A phenylalanine on one helix of the target, a bacterial DUF5615 domain-containing protein, lies among side chains from both the loops and the framework of the starting nanobody. The structures and binding effects described here are a computer model's best guesses, and none has been measured.

Target sequence: MSAARLYVDEDVHSAVAAQLRRRGYDVTSAGESGNLGASDGAQLEFAAFQGRAILTFNVGDFCRLHTEYIRTGREHCGVIVSDQVPIGEVVKRCVRLLSTLTADELRGDTQFLGSWR

Starting nanobody: QVQLQESGGGLVQAGGSLRLSCAAAGRTSGINAMGWFRQAPGKEREFVGTMDWGGGSTYYADSVKGRFIISRDNAKNTVYLQMNSLKPEDTAVYYCAALMRLGGGSLFRTYWGQGTQVTVSS

Folding the sequences together gives this model.
Amino acid sequence: MSAARLYVDEDVHSAVAAQLRRRGYDVTSAGESGNLGASDGAQLEFAAFQGRAILTFNVGDFCRLHTEYIRTGREHCGVIVSDQVPIGEVVKRCVRLLSTLTADELRGDTQFLGSWR
Amino acid sequence: QVQLQESGGGLVQAGGSLRLSCAAAGRTSGINAMGWFRQAPGKEREFVGTMDWGGGSTYYADSVKGRFIISRDNAKNTVYLQMNSLKPEDTAVYYCAALMRLGGGSLFRTYWGQGTQVTVSS
Repeated sequence: MSAARLYVDEDVHSAVAAQLRRRGYDVTSAGESGNLGASDGAQLEFAAFQGRAILTFNVGDFCRLHTEYIRTGREHCGVIVSDQVPIGEVVKRCVRLLSTLTADELRGDTQFLGSWR
Repeated sequence: QVQLQESGGGLVQAGGSLRLSCAAAGRTSGINAMGWFRQAPGKEREFVGTMDWGGGSTYYADSVKGRFIISRDNAKNTVYLQMNSLKPEDTAVYYCAALMRLGGGSLFRTYWGQGTQVTVSS
């Protein structure tokens, strides 16, 4: 039983990863991974390979990718989508989510960060 | 298409050690990372650990950190998993995986080995 590890997509403010790490969560970002400019599918594949759920503001594309993964029998480690809200709110909601759900509970699933107000 | 060949699985007593190997062959240009996943009976496949191809940075699941060590042979496109202090709960099929950069760098795709059984007896 382990807390989920997170990969922060390039469209999310870089400060989110840093603030979550300060709170003890295992978080990396697209910038730190050398993946700026990679497609949304590449971001998801990279995150899944590292055993990380992905956090993104690109709701539509990642919901579509989730559906594609299901249809083709592929698995990711969780997709967390959010509206663009202030950085502090993103961090607060991520802390609630990550402290509540295990990595196993997130695997293969989609979560709306707005539900973690 | 990259092909992954795993070896080194088997039966071992609790507290013992095993070393798994995975060689990448065929289309090996574009390897971004290699690593290991495992699947115990009745459970979903879980991340064990990976090594980035460029810098050699390693990442591990909490359940194996401090006991398992990933290394590679830089010349052979081969990754190893040294498993120490083995426990019955480490019993699983261990899969090698390679993250391949495709499409001129805009795409990634994961390729899997066939798996090798590790059984840890109490």

That residue is the target's Phe49. Numbering runs sequentially along each chain and follows no antibody scheme. Each design is made from, and compared with, the incumbent: the best so far, initially the starting nanobody. Mutations are always in the binder.

Problem: Gly35, in the binder's CDR1 loop, grazes the target's Phe49. Would you expect G35D to help the binder engage?

Solution: No, it should hinder engagement severely, and the model finds no reliable placement on the target. Aspartate probably pushes bulk and charge into a tight, nonpolar space beside the ring.

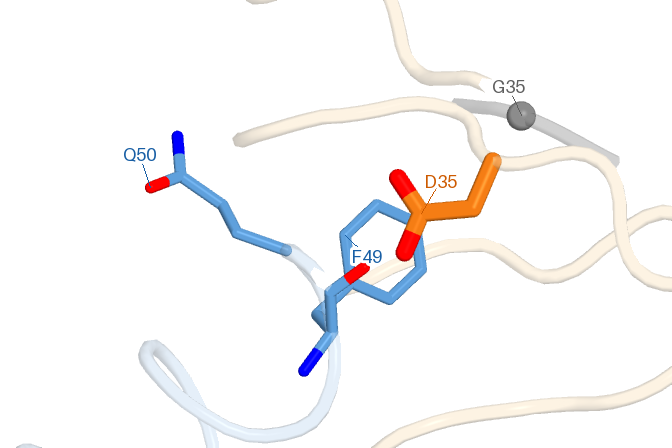
G35D beside the target's Phe49 and Gln50, with the old side chain gray, the new one orange and target residues blue. Each close-up shows one of several predicted models, with close polar atoms joined by dashes; the description keeps to bonds found in a majority of the models.

Problem: The binder's Thr50, in CDR2, rests against the target's Phe49. Does T50V enhance predicted binding?

Solution: No, it reduces predicted binding and leaves the pose uncertain. Valine has nearly the shape of threonine, so the missing hydroxyl may matter, although the contacts do not show why.

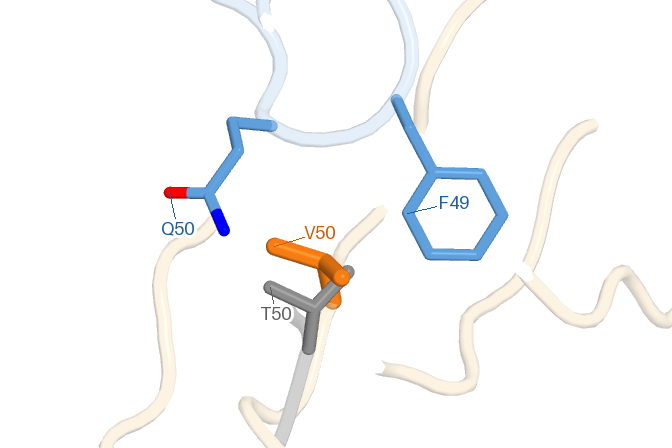
T50V with the target's Phe49 and Gln50.

Problem: The binder's Gly35 skims the target's Phe49, and Asp52 in CDR2 just reaches the target's Gln50. Is the G35K and D52Y version expected to be a better binder than the incumbent?

Solution: No, it is predicted to be far poorer, with no dependable pose. Lysine may crowd Phe49 as aspartate seems to, but the tyrosine could share the blame.

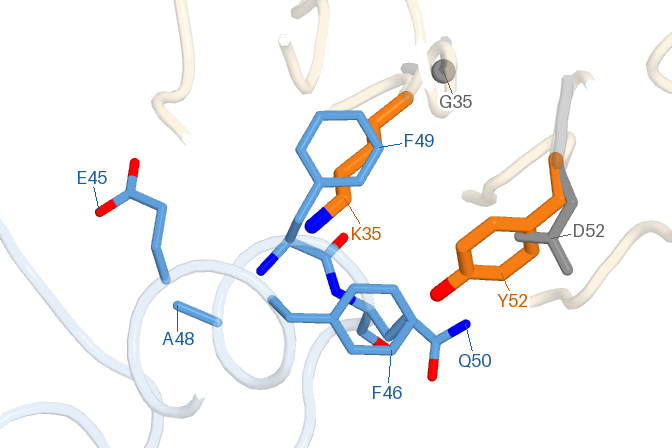
G35K and D52Y near the target's Phe46, Phe49 and Gln50.

Problem: G35S changes the glycine beside the target's Phe49, and L107G removes a CDR3 side chain that brushes the target's Ser39 and Ala42. Is it correct to say that this design outperforms the incumbent in the model?

Solution: Incorrect; it is predicted to underperform, and its placement is unclear. Even serine may be too big at position 35, or the new glycine may loosen CDR3.

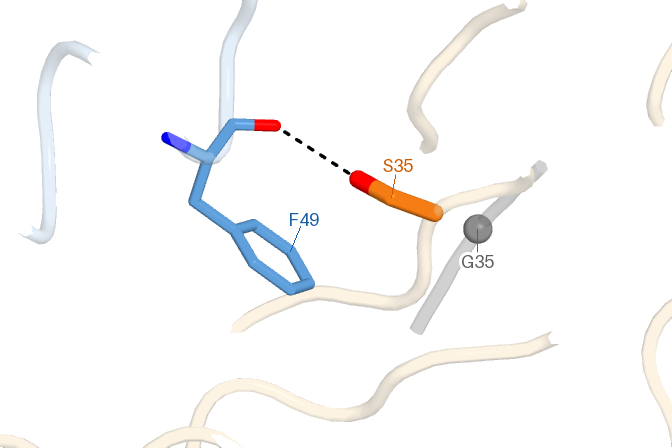
G35S next to the target's Phe49.

Problem: The binder's Asp52 lightly touches the target's Gln50, while Arg109 in CDR3 lies near the target's similarly charged Arg74. How do D52Y and R109F alter predicted recognition?

Solution: Recognition worsens in the model, which cannot settle on a pose. Removing the repulsion should be useful, so one or both rings may fit poorly.

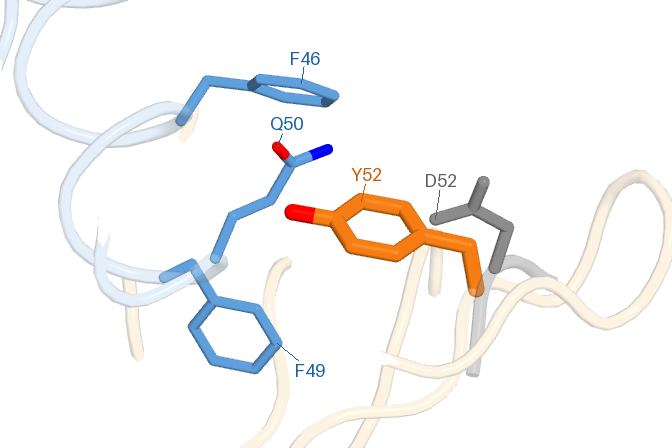
D52Y with the target's Phe46, Phe49 and Gln50.

Problem: The binder's Leu99, in CDR3, packs against the target's Glu45, Phe46 and Phe49. How does L99N affect the computed thermodynamic favourability of binding?

Solution: It goes up greatly in the model, and this design becomes the incumbent. Asn99 packs only against Phe49, but the interface gains elsewhere. The binder's Asn32 meets the target's Phe46, its Tyr59 meets Thr28, and its Ser106 forms a hydrogen bond with Ser39, backbone to backbone. The binder's Arg109 also no longer sits close to Arg74. Asparagine, smaller and more polar than leucine, may let the surrounding loops settle better.

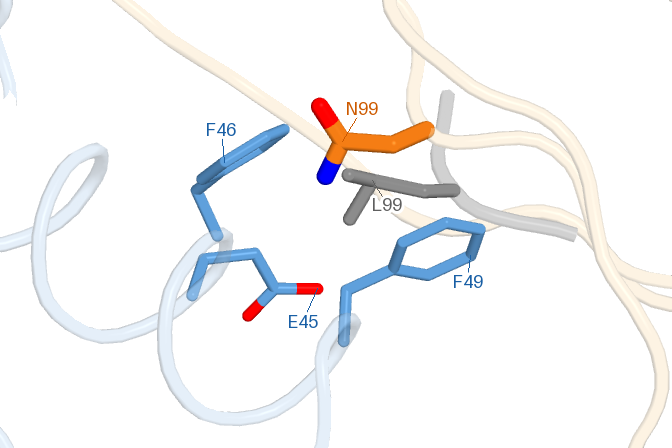
L99N with the target's Glu45, Phe46 and Phe49.

Problem: In CDR3, the backbone of the binder's Ser106 hydrogen-bonds to the target's Ser39, while Thr110 hydrogen-bonds to the target's Glu45 and leans on Phe49. Would you expect S106Q with T110R to help engagement?

Solution: No, the pair should hinder it badly, and no trustworthy pose emerges. Arginine could in principle pair with Glu45, but it may be too long to replace threonine's close fit. Glutamine could also disturb the loop.

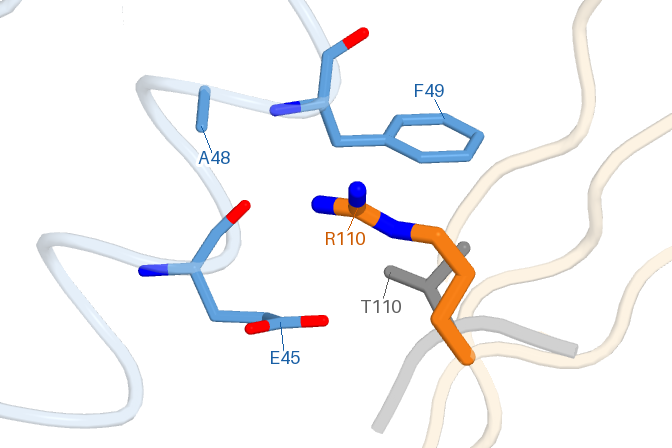
T110R with the target's Glu45, Ala48 and Phe49.

Problem: The binder's Asn32, in CDR1, hydrogen-bonds to the target's Asn35 and packs against Phe46, while Leu107 grazes the target's Ser39 and Ala42. Does N32R with L107G enhance predicted binding?

Solution: No, it sharply reduces predicted binding, leaving the placement in doubt. Arginine probably cannot reproduce the short amide's fit, though the glycine may contribute too.

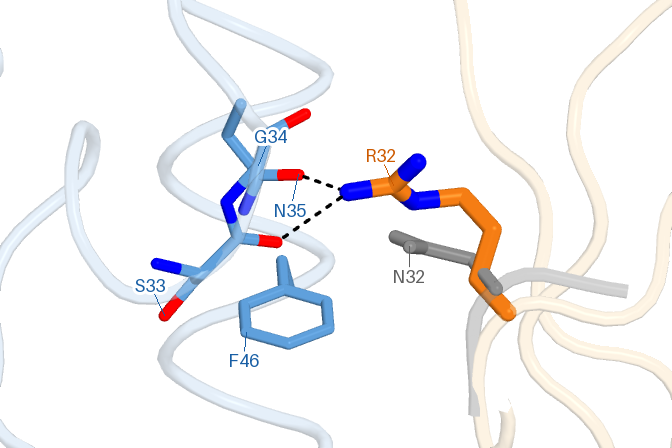
N32R with the target's Ser33, Gly34, Asn35 and Phe46.

Problem: In the incumbent, the binder's Asp52 hydrogen-bonds to the target's Gln50. Is the D52R version expected to be the better binder?

Solution: No, it is predicted to be much poorer and has no convincing pose. Arginine reverses the charge, adds bulk and replaces a hydrogen-bond acceptor with donors. Any of these could spoil the link to Gln50.

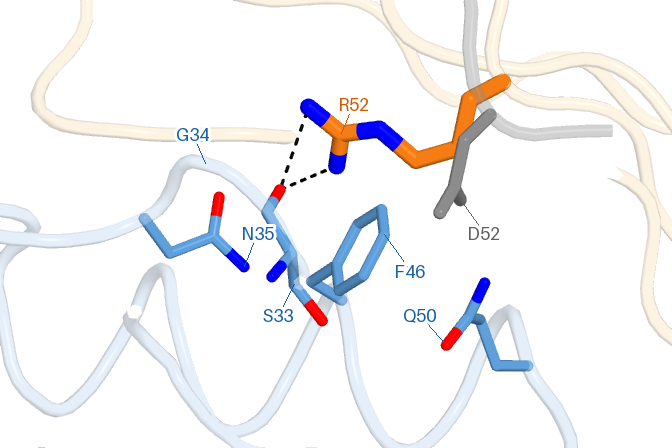
D52R near the target's Ser33, Phe46 and Gln50.

Problem: In CDR3, the binder's Arg101 skims the target's Gly34 and Asn35, and Leu107 skims Ser39 and Ala42. Is it correct to say that R101Y with L107M outperforms the incumbent in the model?

Solution: Incorrect; it is predicted to underperform by a wide margin, without a settled pose. Such light contacts do not explain the drop, which may instead reflect a change in loop shape.

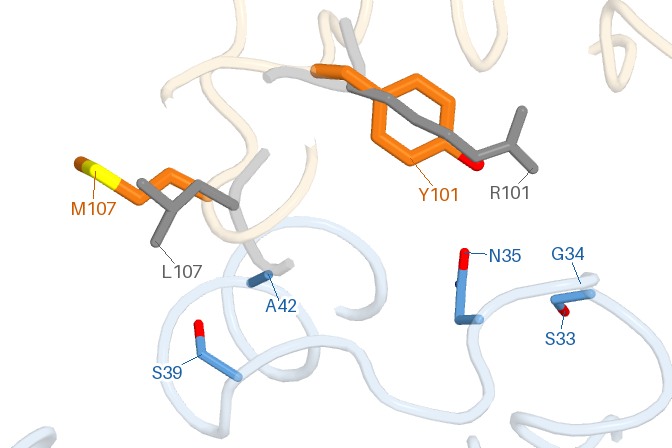
R101Y and L107M with the target's Gly34, Asn35, Ser39 and Ala42.

Problem: The binder's Met34, in CDR1, just touches the target's Phe49, and Asn99 packs against the same ring. How do M34I and N99Y alter predicted recognition?

Solution: Recognition worsens greatly in the model, and the placement becomes unreliable. Tyrosine may overfill a spot where asparagine does better than leucine, though the branched isoleucine could also distort CDR1.

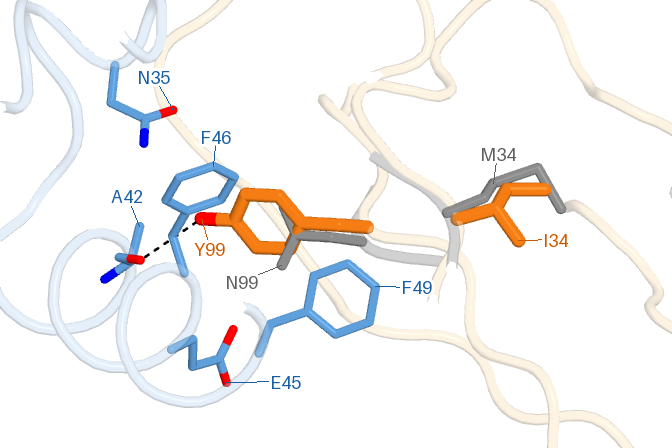
M34I and N99Y near the target's Glu45, Phe46 and Phe49.

Problem: In CDR3, the binder's Gly105 brushes the target's Ala38, and Leu107 brushes Ser39 and Ala42. How do G105M and L107A affect the computed favourability of binding?

Solution: It goes up in the model, and both mutations pass into the new incumbent. Met105 packs against the target's Asn35 and Ala38 and makes the backbone-to-backbone bond with Ser39 that Ser106 gives up. Ala107 only grazes Ala42. The binder's Arg101 gains a hydrogen bond to the backbone of the target's Gly34, while its Tyr59 loses its packing on Thr28. Methionine plausibly covers unused surface as alanine makes room, but their effects cannot be separated.

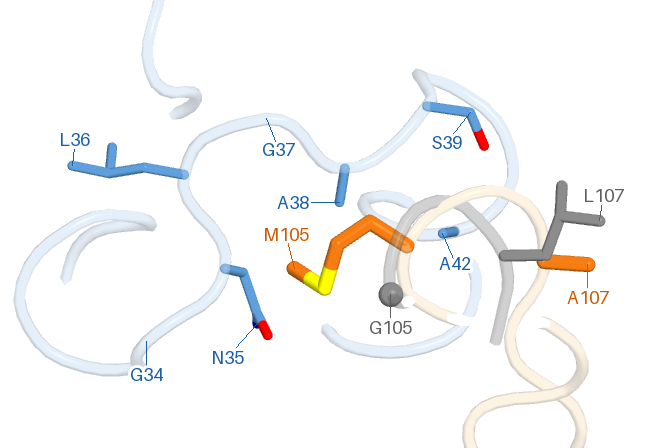
G105M and L107A with the target's Asn35, Ala38, Ser39 and Ala42.

Problem: The binder's Asp52 hydrogen-bonds to the target's Gln50, and Arg109 only brushes the target's Glu45. Would you expect D52E with R109M to help engagement?

Solution: Yes, the pair should help, and this design takes over as incumbent. Glu52 keeps the bond to Gln50 and also packs against and hydrogen-bonds to the target's Ser33. Met109 stays in light contact with Glu45. The binder's Tyr59 regains Thr28, although its framework Glu44 loses a salt bridge to the target's Arg107. A longer reach with the same acidic group is an appealing explanation, but the methionine may deserve credit too.

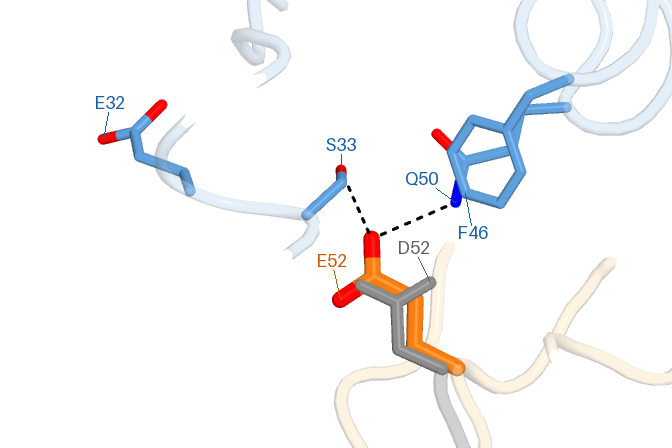
D52E with the target's Glu32, Ser33, Phe46 and Gln50.

Problem: The binder's Ala97, at the base of CDR3, packs against the target's Phe49. Does A97L enhance predicted binding?

Solution: No, predicted binding is essentially unaltered, so the incumbent keeps its alanine. Leu97 still packs against Phe49, and the binder's Thr50 and Asn99 gain packing on the target's Gln50 and Phe46, respectively. There seems to be room for leucine, but the added contacts bring no clear benefit.

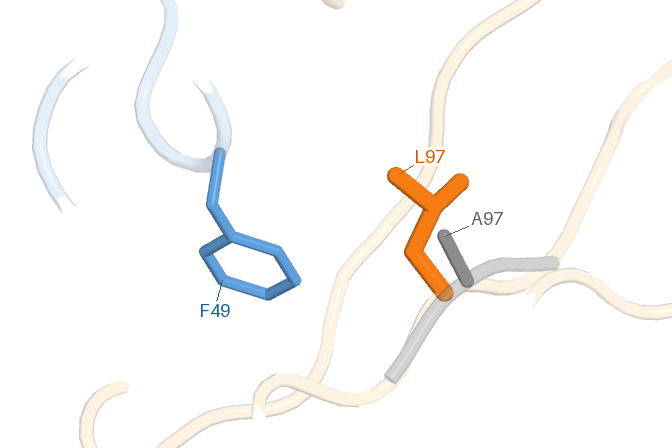
A97L beside the target's Phe49.

Problem: The binder's Gly35 grazes the target's Phe49, and Tyr59 in CDR2 lies against the target's Thr28 and Gln50. Is the G35P and Y59E version expected to be the better binder?

Solution: No, it is predicted to be far poorer, and the model cannot place it with assurance. Proline may strain the backbone and crowd Phe49, while glutamate gives up tyrosine's broad packing face.

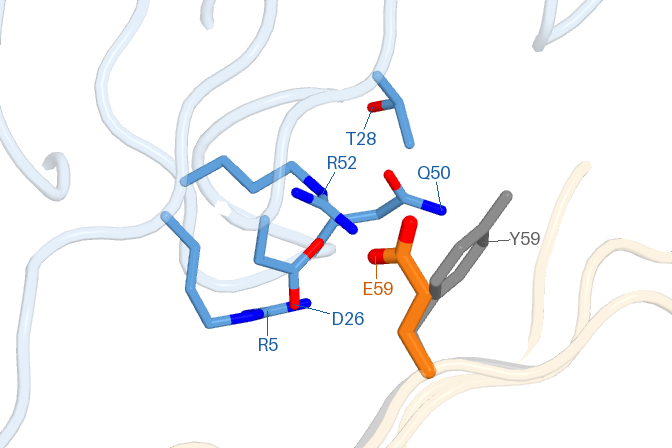
Y59E with the target's Arg5, Asp26, Thr28, Gln50 and Arg52.

Problem: The binder's Asn99 rests on the target's Phe49, and Phe108 in CDR3 nestles among the target's Asn35, Ala38, Ala42, Glu45 and Phe46. Is it correct to say that N99Y with F108Y outperforms the incumbent in the model?

Solution: Incorrect; it is predicted to fall far short, with an uncertain pose. Both designs carrying Tyr99 fare badly, which suggests crowding, though neither tests it alone. The added hydroxyl at position 108 may also lack room.

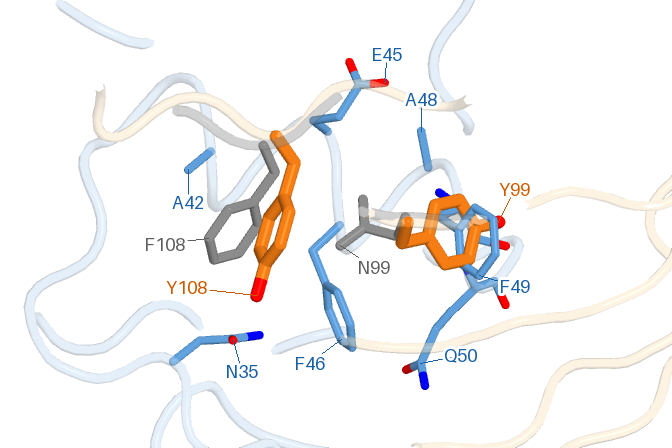
N99Y and F108Y near the target's Ala42, Glu45, Phe46 and Phe49.

Problem: The binder's Gly35 still makes only glancing contact with the target's Phe49. How does G35T alter predicted recognition?

Solution: Recognition worsens drastically in the model, and no credible pose appears. Threonine is uncharged, so charge alone cannot explain the trouble at this position. Glycine probably leaves space that the target's ring needs.

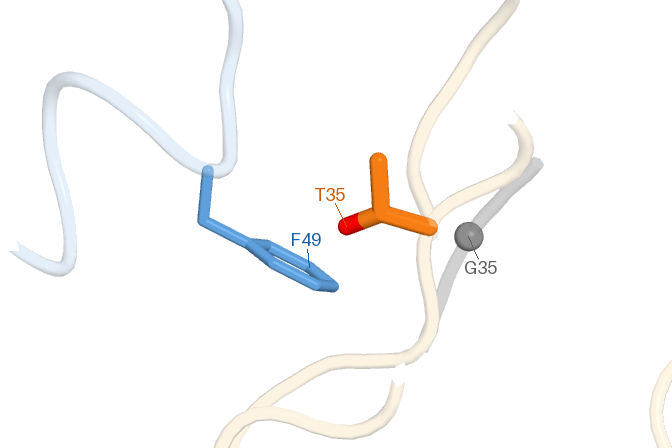
G35T beside the target's Phe49.

Problem: The binder's Phe108 packs against the target's Asn35, Ala38, Ala42, Glu45 and Phe46. How does F108S affect the computed favourability of binding?

Solution: It goes down steeply in the model, and the pose is no longer dependable. Serine is presumably too small and polar to cover the surface that the ring occupies.

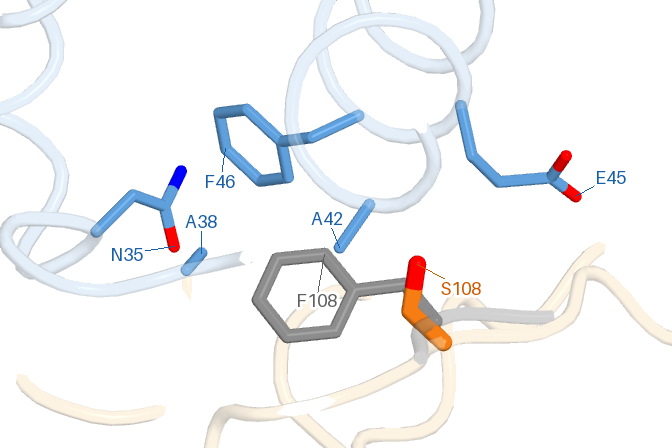
F108S with the target's Asn35, Ala38, Ala42, Glu45 and Phe46.

The best design overall carries L99N, G105M, L107A, D52E and R109M. It is predicted to bind far better than the starting nanobody, and its interface is modelled with confidence.

Final sequence: QVQLQESGGGLVQAGGSLRLSCAAAGRTSGINAMGWFRQAPGKEREFVGTMEWGGGSTYYADSVKGRFIISRDNAKNTVYLQMNSLKPEDTAVYYCAANMRLGGMSAFMTYWGQGTQVTVSS

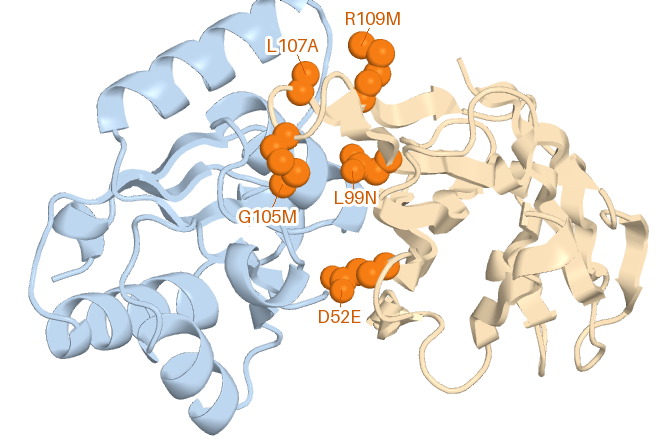
The whole final complex, with the target pale blue, the binder pale orange and side chains that differ from the start as orange spheres.

The predictions favor a binder that cradles the target's Phe49 with Ala33, Phe37, Thr50, Ala97, Asn99 and Thr110, and keeps glycine at position 35. Leucine is tolerated at 97, but asparagine is preferred to it at 99, and threonine is preferred to valine at 50.

Beyond that ring, they favor broad side chains for packing: the binder's Phe108 against the target's Ala42 and Phe46, and its Phe47 and Tyr59 around Gln50. Polar links come from the binder's Thr110 to Glu45, Asn32 to Asn35, and an acidic residue at 52 to Gln50, with glutamate also reaching Ser33. The CDR3 backbone holds the target's Ser39. Met105 with Ala107, and Glu52 with Met109, are supported only as pairs.

The predictions argue against adding a side chain at binder position 35, putting arginine at 52 or shrinking Phe108 to serine. Less firmly, because these appear only alongside other mutations, they also discourage tyrosine at 52 or 99 and arginine at 32 or 110.